# Reading a WYL-domain interface through successive binder variants

The target is a WYL domain-containing protein from Bacteria; WYL domains are best known as regulatory, ligand-sensing modules in bacterial transcription factors. The sequence used here may be only one domain of the full protein.

Target sequence: MINGQVEEIRLLTGSNESKDSAVRDAAVHAKKIEQRISEGESKEDYEVAIKEHVAEIIDESNIITICRYGAKVLNTTQYTILDLDDYPVSFFDWFKSLGKLTKKERIVYKFERNIKRYPMLGNDFRIYETTKGVRVIGKKYIQPSGKKYSSIMRKLNVDRIYIQLSKKQNCYRARITPKPYRMKINTIKVKSPLDCEREPYLSWAKDYDARAERFTVVKLLKSIGQDFSHEPVIKIHDQIANASKSGRLA

The site combines a helix carrying R160, I161, Q164, L165 and K168 with neighbouring strands and loops that contribute R10, R68, Y69, D83, K179, Y181 and R182. It is a greasy strip around I161 and L165, ringed by many positive charges and a few acids such as D83 and D159.

The binder is an 89-residue minibinder, and this is the starting design: MSEKKVLYEADMTFDEFLDLIEEFEETGSVSPAVQDVLYDFLNDVRDEFDVSLGDPVYLLIEESEDSTSVYLRYDAEDGRIFESRVIIH

Structure prediction before any mutation:
Amino acid sequence: MINGQVEEIRLLTGSNESKDSAVRDAAVHAKKIEQRISEGESKEDYEVAIKEHVAEIIDESNIITICRYGAKVLNTTQYTILDLDDYPVSFFDWFKSLGKLTKKERIVYKFERNIKRYPMLGNDFRIYETTKGVRVIGKKYIQPSGKKYSSIMRKLNVDRIYIQLSKKQNCYRARITPKPYRMKINTIKVKSPLDCEREPYLSWAKDYDARAERFTVVKLLKSIGQDFSHEPVIKIHDQIANASKSGRLA
Amino acid sequence: MSEKKVLYEADMTFDEFLDLIEEFEETGSVSPAVQDVLYDFLNDVRDEFDVSLGDPVYLLIEESEDSTSVYLRYDAEDGRIFESRVIIH
């Protein structure tokens, strides 16, 4: 990784609601290391990768990592995970009796109709409520690549950002512990896996974990098809995300 | 001494920002290092905010003979501002 040639110092600043509109002006003072780039080699060695601390290896297709803001994320190549966003509601949707459904009920209703159009998705799903929308876990894995992936996922109303990230990362990811700002704690920066073994992360994580016990990340809404809730990865997802707990979504 | 050339500058919606990232990747018009910065910003905003596709994003990419500067600003609906400045040497 490090040839000792270039050091990029990245400072990301953010604020939480406890500090009104605080803007942190981060000056990036890159260590002056001239990179000697041989043509082609540095470009080929440069690779966008998820370099996150591995908190747990479930199996060869499923790992839990710590993301850049300290939350746990399930990474899977065994299941398909869809982050369904709220539609921009058209006037025609209101005419179809969908106006009596809640926002999240409309998302689920439209998903159930759409899976009939896309049989490659399989038949077995778990549908969860999230803070802003709906998470679907499908038993059948669909490679998040290929020519029609984005098109199909857009027709399913999968979150645009989620589509783009799943393609780039070549896996599906699901956050399973709360977003810090939704619990009104400061965002931490985790720039490398080693940060999770030292301060300030260790102290921050104690506060984060204590507060997170009062929240859930998802709540199960329904299942479609055959039950697969007993599978180890699903058990782990539901346990860590507090899916059966009656806490506040975060 | 720092002669800067603006490679790209725009105010856009988040939806347009996503389209731009995809275009940069397909055309190769920005370096892989710049692409990585854009995706890191996307990850950070996605993970920390409830993003609406109409939310404003400002991007400024400047190049000089010895570095590339990528500045990004996201304005959330709740009034929070998320800024990123990365210098690539």
């Amino acid at each position: 990784m490090i040839n000792g040639q270039v050091e990029e110092i990245r400072l990301l600043t953010g604020s939480n609601e406890s500090k009104d509109s605080a803007v942190r002006d981060a000056a990036v003072h890159a260590k002056k290391i001239e990179q000697r780039i041989s043509e082609g080699e540095s470009k080929e060695d440069y690779e966008v990768a998820i370099k996150e601390h591995v908190a747990e290896i479930i199996d060869e297709s499923n790992i839990i990592t710590i993301c850049r803001y300290g939350a746990k994320v399930l990474n899977t190549t065994q299941y398909t995970i869809l982050d369904l966003d709220d539609y921009p509601v058209s006037f025609f949707d209101w005419f179809k009796s969908l106006g009596k459904l809640t926002k999240k009920e409309r998302i689920v209703y439209k998903f159930e109709r759409n899976i009939k159009r896309y049989p490659m998705l399989g038949n077995d799903f778990r549908i969860y409520e999230t803070t802003k929308g709906v998470r679907v876990i499908g038993k059948k894995y669909i490679q998040p690549s290929g020519k029609k992936y984005s098109s199909i996922m857009r027709k399913l109303n999968v979150d645009r950002i989620y589509i783009q990230l799943s393609k780039k990362q070549n896996c599906y990811r699901a956050r399973i512990t709360p977003k810090p700002y939704r619990m009104k704690i400061n965002t931490i920066k985790v720039k490398s896996p080693l940060d999770c073994e030292r301060e300030p992360y260790l102290s921050w994580a104690k506060d984060y974990d204590a507060r997170a016990e009062r929240f859930t990340v998802v709540k199960l809404l329904k299942s479609i098809g055959q039950d697969f809730s007993h599978e180890p990865v699903i058990k782990i997802h539901d346990q860590i995300a507090n899916a059966s707990k009656s806490g506040r979504l975060a | 001494m720092s002669e800067k050339k603006v490679l790209y500058e725009a105010d856009m919606t988040f939806d347009e920002f996503l389209d731009l990232i995809e275009e940069f990747e397909e055309t190769g018009s920005v370096s892989p290092a710049v692409q990585d910065v854009l995706y890191d910003f996307l990850n950070d905003v996605r993970d920390e905010f409830d993003v609406s596709l109409g939310d404003p994003v400002y991007l400024l990419i400047e190049e000089s003979e010895d570095s590339t500067s990528v500045y990004l600003r996201y304005d959330a609906e709740d009034g929070r501002i998320f800024e990123s400045r990365v210098i690539i040497h």

Binder helix 1 lays F14 and L18 on the target's I161, while D15 and D19 form salt bridges with R160. Binder helix 2 adds Y39, L42 and R46, and the loop after it places D50 beside the target's K132, Y181 and R182. Every structure and every outcome below is computed from models of the interface; nothing has been tested at the bench.

## V51L/R80Y/I88F

The first variant enlarges V51 in the loop after helix 2, swaps R80 on strand 4 for tyrosine, and puts phenylalanine at I88 near the end of the same strand. It underperforms the parent in silico, so the starting design remains the parent.

L51 keeps the contact V51 had with the target's I161. R80 rests on the target's Y181, whereas Y80 sits against G14 instead. I88 has no lasting partner, and F88 only grazes Q5 and V6. Elsewhere, binder D15 gains a backbone H-bond to R160, and E22 gains a salt bridge with R154 and an H-bond to Q164. The lost Y181 contact may matter, but with three replacements made together the cause stays open.

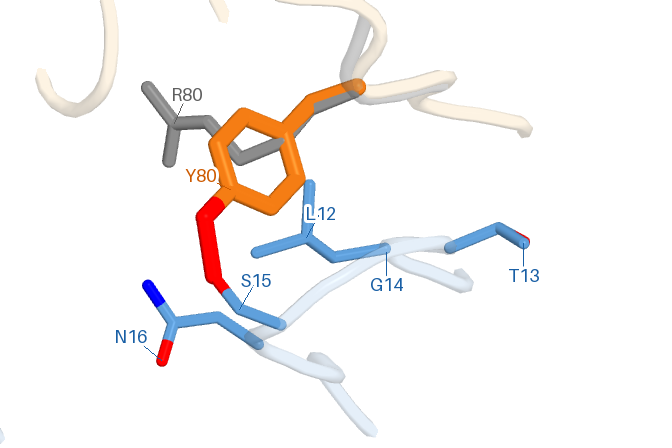
Close-up of R80Y, with the old side chain in gray, the new one in orange and target residues L12, T13, G14, S15 and N16 in blue; the old binder is laid onto the new pose. Here and below, any dashes link polar atoms that lie close in one sampled model; the discussion ignores those that don't recur across predictions.

## R46A/D47E/S84I

This variant trims R46 on helix 2 to alanine, lengthens its acidic neighbour D47 to glutamate, and places isoleucine at S84 on strand 4. It underperforms by a wide margin in silico, and the parent is kept.

In the parent, R46 forms salt bridges with the target's D83 and D159, packs on I161 and L165, and makes a backbone H-bond to K179. D47 lies against Y69, and S84 has no steady contact. For the variant, the model finds no dependable way of docking, so there are no new contacts to compare. Alanine has neither the bulk nor the polar group to replace what R46 does, which is a likely contributor, though the other two replacements cannot be excluded.

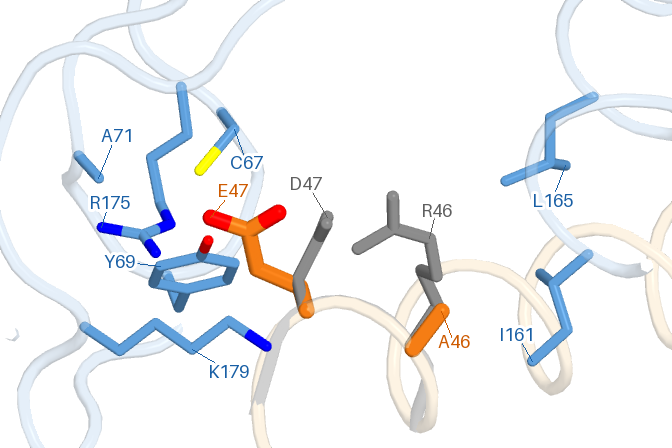
Close-up of R46A and D47E, with the variant laid onto the earlier design's pose and target residues C67, Y69, A71, I161, L165, R175 and K179 drawn.

## L42M/F49R/D50T

Here L42 on helix 2 becomes methionine, and in the following loop F49 becomes arginine and D50 threonine. The variant falls far behind the parent in silico and is not adopted.

L42 packs on the target's I161 and L165. F49 contributes a backbone H-bond to K179. D50 forms a salt bridge with R182, an H-bond to Y181 and a packing contact with K132. None of this can be traced in the variant, whose predicted placement is unreliable. A plausible factor is that threonine lacks the negative charge D50 offers to this basic patch, but the three replacements are not separated.

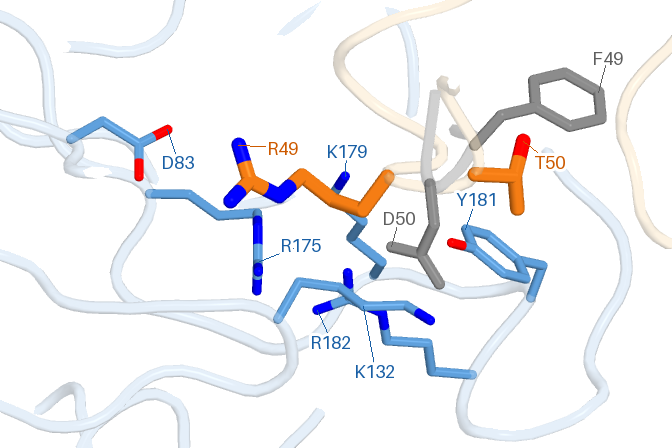
Close-up of D50T and F49R, with the variant laid onto the earlier design's pose and target residues D83, K132, R175, K179, Y181 and R182 drawn.

## L18I/Y39L

Both replacements keep a hydrophobic side chain: isoleucine for L18 on helix 1, leucine for Y39 on helix 2. Even so, the variant underperforms heavily in silico, leaving the parent unchanged.

L18 packs on the target's R160, I161 and Q164 and makes a backbone H-bond to Q164. Y39 covers Q164, L165 and K168. Again the model offers no trustworthy pose for the variant. Since both new residues are still greasy, side-chain shape probably matters here as well as hydrophobicity; which position does the damage is unknown.

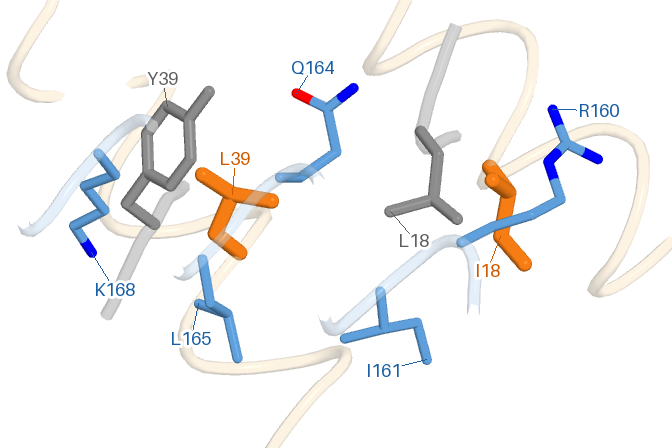
Close-up of Y39L and L18I with target residues R160, I161, Q164, L165 and K168 drawn.

## L18D/E25F/V86Y

This variant puts an acid at L18, replaces E25 further along helix 1 with phenylalanine, and V86 on strand 4 with tyrosine. It too underperforms by a large margin in silico, and the parent stands.

L18 has the contacts just described, E25 forms a salt bridge with the target's K168, and V86 packs on E8. The variant has no dependable predicted pose. Aspartate could in principle attract R160, but it is a poor match for the greasy I161, which makes L18D a reasonable suspect among the three.

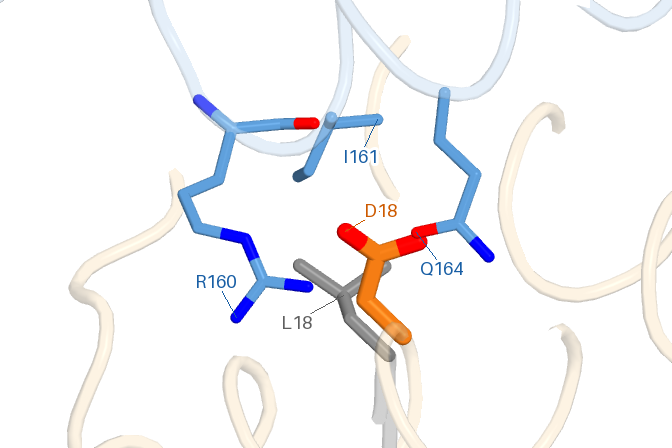
Close-up of L18D, with the variant laid onto the earlier design's pose and target residues R160, I161 and Q164 drawn.

## R85T

A single replacement shortens R85 on strand 4 to threonine. It performs on a par with the parent in silico and is not carried forward.

R85 has no steady partner, and T85 does no more than brush the target's E8 and I9. The pose shifts: binder D47 gains a backbone H-bond to K179 and R80 packs on N3, while L42 loses I161, D50 loses its H-bond to Y181 and F82 leaves L12. With little contact at R85 to begin with, there is probably little to lose by replacing it.

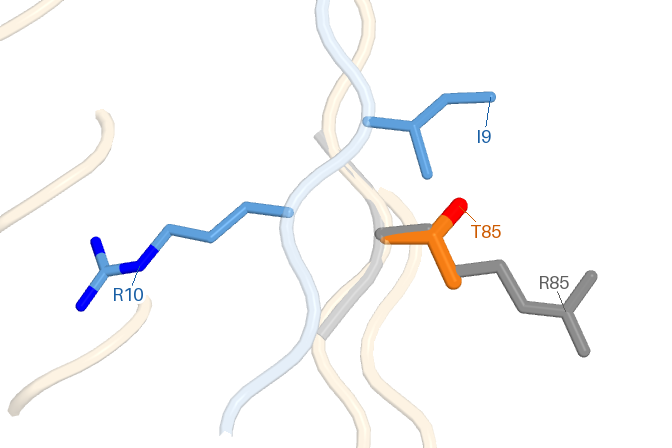
Close-up of R85T, with the old binder laid onto the new pose and target residues I9 and R10 drawn.

## D47L

This variant changes only D47 on helix 2, from an acid to leucine. It outperforms the parent in silico and becomes the new parent.

D47 packs on the target's Y69; L47 packs on C67. Around it, D15 gains a backbone H-bond to R160, F82 settles on Y69 and I81 on S15. In exchange, the salt bridges from E25 to K168 and from D40 to R68 disappear, as does Y39's contact with L165. The gain belongs to this one replacement, and a hydrophobic side chain likely suits the surface around C67 better than a charged one.

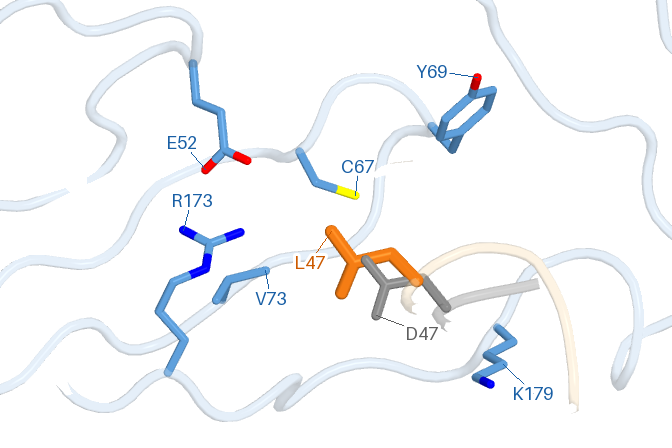
Close-up of D47L with target residues E52, C67, Y69, V73, R173 and K179 drawn.

## S2E

S2, in the loop at the binder's start, becomes glutamate. The variant neither gains nor loses appreciably in silico, and the D47L design stays the parent.

Neither S2 nor E2 has a steady contact with the target. The pose moves a little, with F82 gaining I9 and I81 losing S15. A residue this remote from the target probably has little direct say in predicted binding.

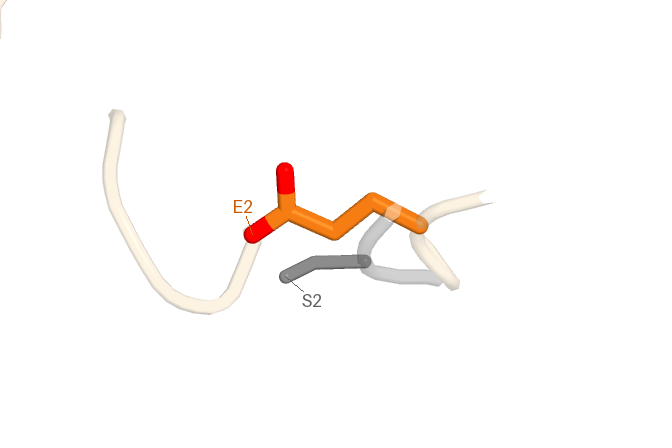
Close-up of S2E, with the old binder laid onto the new pose; no target residue is close enough to be drawn.

## R73K/R85T

R73 on strand 3 becomes lysine, and threonine returns at R85, now in the D47L background. The pair outperforms the parent in silico and is carried forward.

R73 H-bonds to the backbone of the target's E17 and S18 and packs on E17; K73 has no steady contact. R85 shares a backbone-backbone H-bond with I9, which T85 does not keep. I81 also loses S15. On paper the variant only gives contacts up, so the contacts do not explain its improvement. R85T alone made no real difference in the starting design, but that was a different background, so the credit cannot be assigned.

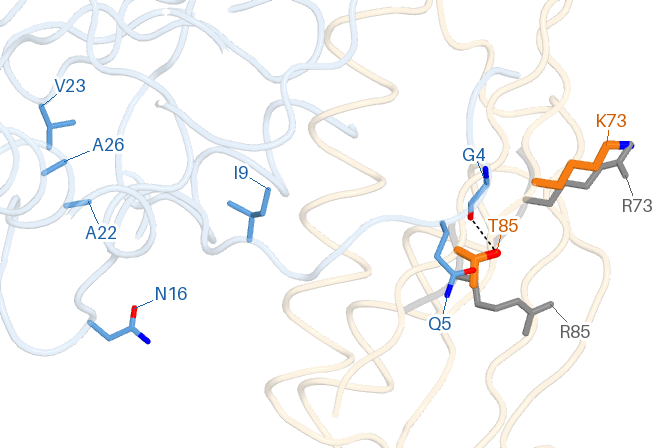
Close-up of R85T and R73K with target residues G4, Q5, I9, N16, A22, V23 and A26 drawn.

## L47I/L53I

Two leucines become isoleucine, L47 on helix 2 and L53 in the loop beyond it. The variant underperforms in silico, and the parent holds.

L47 now packs on the target's C67 and V73; I47 keeps C67 but exchanges V73 for Y69. L53 has no steady contact, and I53 makes only a marginal one with R160. E25 regains its salt bridge with K168, while E48 loses its H-bond to T187. Isoleucine's different shape may fit less well beside V73, though L53I could also contribute.

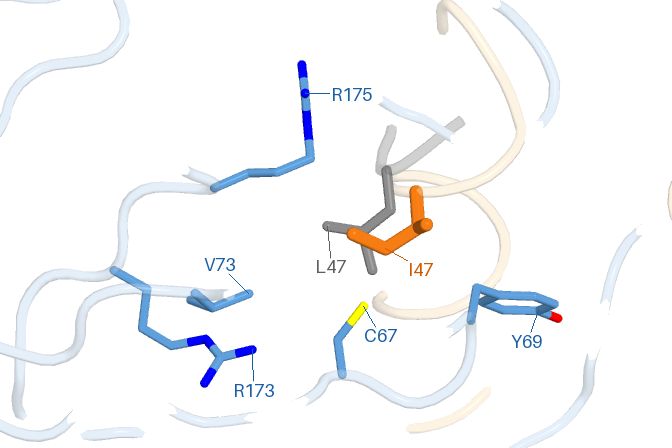
Close-up of L47I with target residues C67, Y69, V73, R173 and R175 drawn.

## Q35E/R46Y/E48N

All three replacements lie on helix 2: glutamate at Q35, tyrosine at R46 and asparagine at E48. Together they outperform the parent in silico, and this variant takes over as the parent.

R46 has salt bridges with the target's D83 and D159 and packs on I161 and L165. Y46 gives up the charge pairing but H-bonds to D83 and packs on I161, Y162 and L165. N48 keeps E48's contact with Y69 and loses the H-bond to T187. E35 lightly touches K168, and D40 regains its salt bridge with R68. The aromatic ring's broader hydrophobic contact probably helps, but the trio was not split.

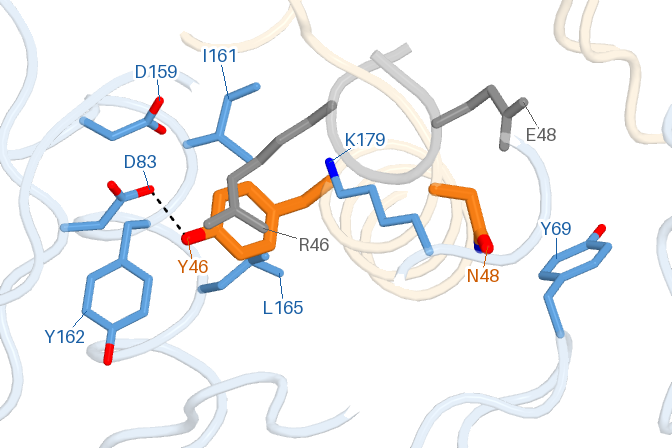
Close-up of R46Y and E48N with target residues Y69, D83, D159, I161, Y162, L165 and K179 drawn.

## E22D/D44A/I88P

This variant shortens E22 on helix 1 to aspartate, removes the charge of D44 on helix 2 with alanine, and puts proline at I88 on strand 4. It underperforms in silico and is dropped.

E22 forms a salt bridge with the target's R160 and packs on Q164; D22 keeps only an H-bond to Q164. A44 still packs on R68 and Y69, as D44 does, and position 88 has no steady contact either way. E25 pairs with K168, Y46 reaches D159 and D78 reaches Y181, while R80 loses Y181 and F82 loses Y69. Aspartate's shorter side chain may account for the lost R160 pairing, but the overall result cannot be pinned on one replacement.

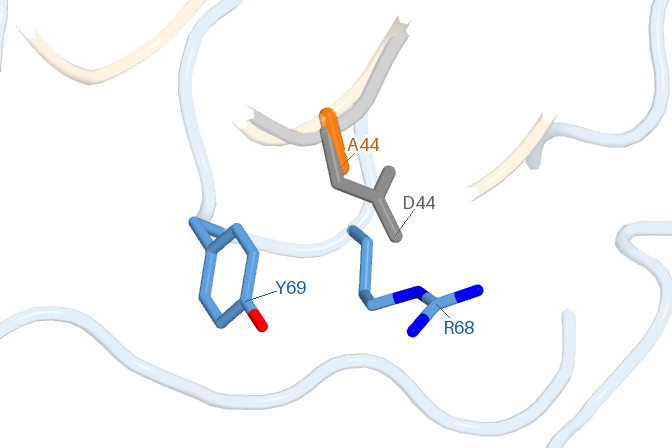
Close-up of D44A, with the old binder laid onto the new pose and target residues R68 and Y69 drawn.

## E25K

The charge at E25 on helix 1 is reversed to lysine. In silico the variant is level with the parent, which is retained.

E25 makes only a faint contact with the target's K168, and K25 makes none that lasts. E35 now forms a salt bridge with K168, E22 switches from R160 to K167, and N43 packs on L165. D15's backbone H-bond to R160 and D40's salt bridge with R68 are lost. As E25 contributes so little here, even a reversed charge probably costs little.

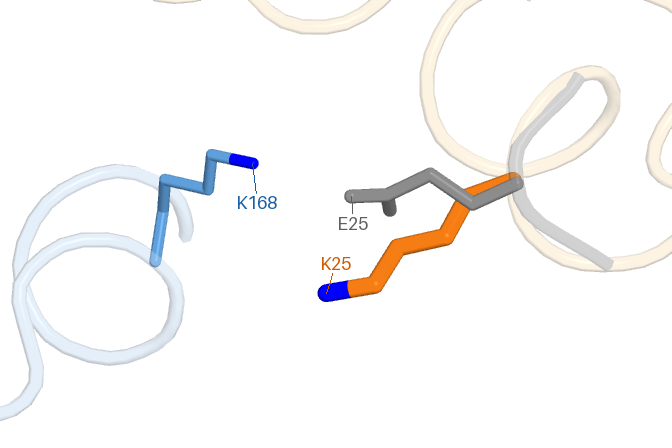
Close-up of E25K with target residue K168 drawn.

## Y46H/V51L

Histidine replaces Y46 on helix 2, and leucine is tried again at V51 in the loop. The variant underperforms the parent in silico and goes no further.

Y46 H-bonds to the target's D83 and packs on I161, Y162 and L165. H46 H-bonds to D159 instead and loses Y162. L51 still packs on I161, just as V51 does. Histidine's smaller, more polar ring is probably a weaker match for this greasy strip, although V51L may share the blame.

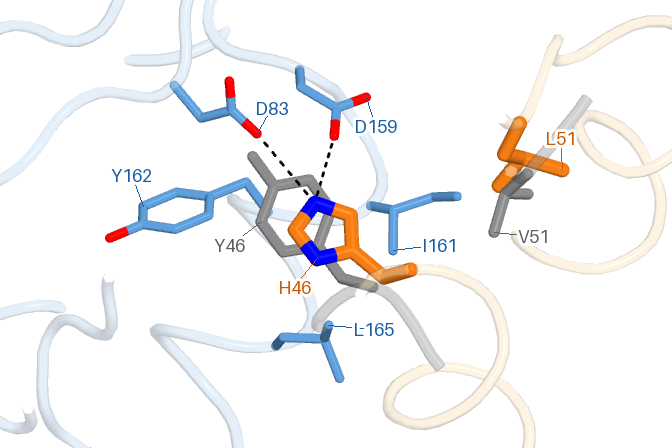
Close-up of Y46H and V51L with target residues D83, D159, I161, Y162 and L165 drawn.

## F82L/T85Y

On strand 4, F82 becomes leucine and T85 tyrosine. The variant comes out even with the parent in silico, and the parent is not replaced.

F82 packs on the target's Y69, while L82 makes only passing contact with L11, L12 and Y69. T85 barely meets I9 and R10; Y85 forms a backbone-backbone H-bond with I9. E22 loses its salt bridge with R160. The weaker packing at 82 and the firmer contact at 85 may offset each other.

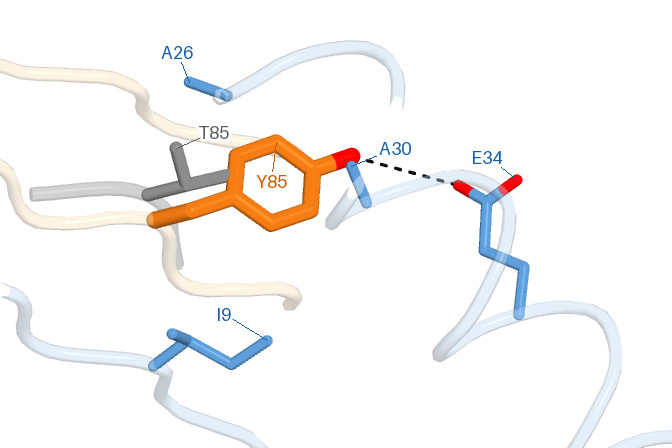
Close-up of T85Y with target residues I9, A26, A30 and E34 drawn.

## The final design

The best design overall is the Q35E/R46Y/E48N variant, which also carries D47L, R73K and R85T. It outperforms the starting design by a large margin in silico, and its predicted pose is confident.

Final design: MSEKKVLYEADMTFDEFLDLIEEFEETGSVSPAVEDVLYDFLNDVYLNFDVSLGDPVYLLIEESEDSTSVYLKYDAEDGRIFESTVIIH

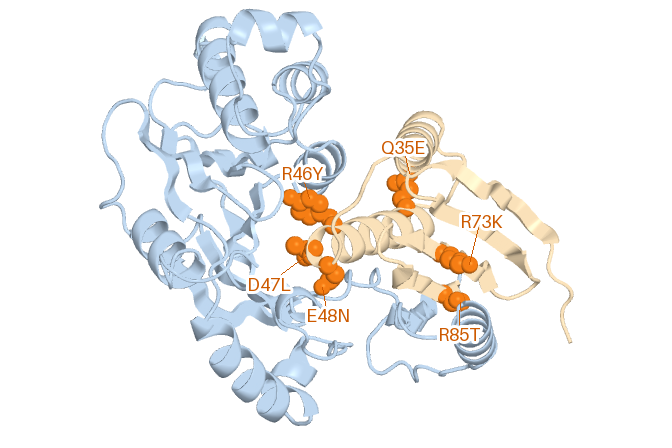
The whole final complex, with the target in pale blue, the binder in pale orange and the side chains that differ from the start shown as orange spheres.

## What this target wants from a binder

The predictions favor a hydrophobic core on the target's I161 and L165, edged with acids that meet its basic residues. Binder F14, L18, L42, Y46 and V51 supply that core. Leucine is the safest choice at 18, since variants with isoleucine or aspartate there fail badly, though always alongside other replacements. At 46, tyrosine's mix of aromatic surface and polarity looks best; the variants with alanine or histidine do worse, again in combination.

Position 47 gives the clearest lesson: leucine beats aspartate on its own, facing C67 and V73. Isoleucine looks less suitable, with L53I as a confounder.

Acids at 15, 19, 22 and 40 face the target's R160, R68 and K51, and D50 faces K132, K179 and R182. Keeping them is sensible, although only E22 and D50 were varied, both in losing combinations. Y39 also deserves caution, having been replaced only in a variant that fails badly.

Positions 2, 25 and 85 tolerate the single replacements tried, so they offer freedom but little predicted gain. The main things to avoid are charge against I161, a small side chain at 46 and the loss of the acid at 50. These remain expectations from modelling, and whether the final design binds is still unknown.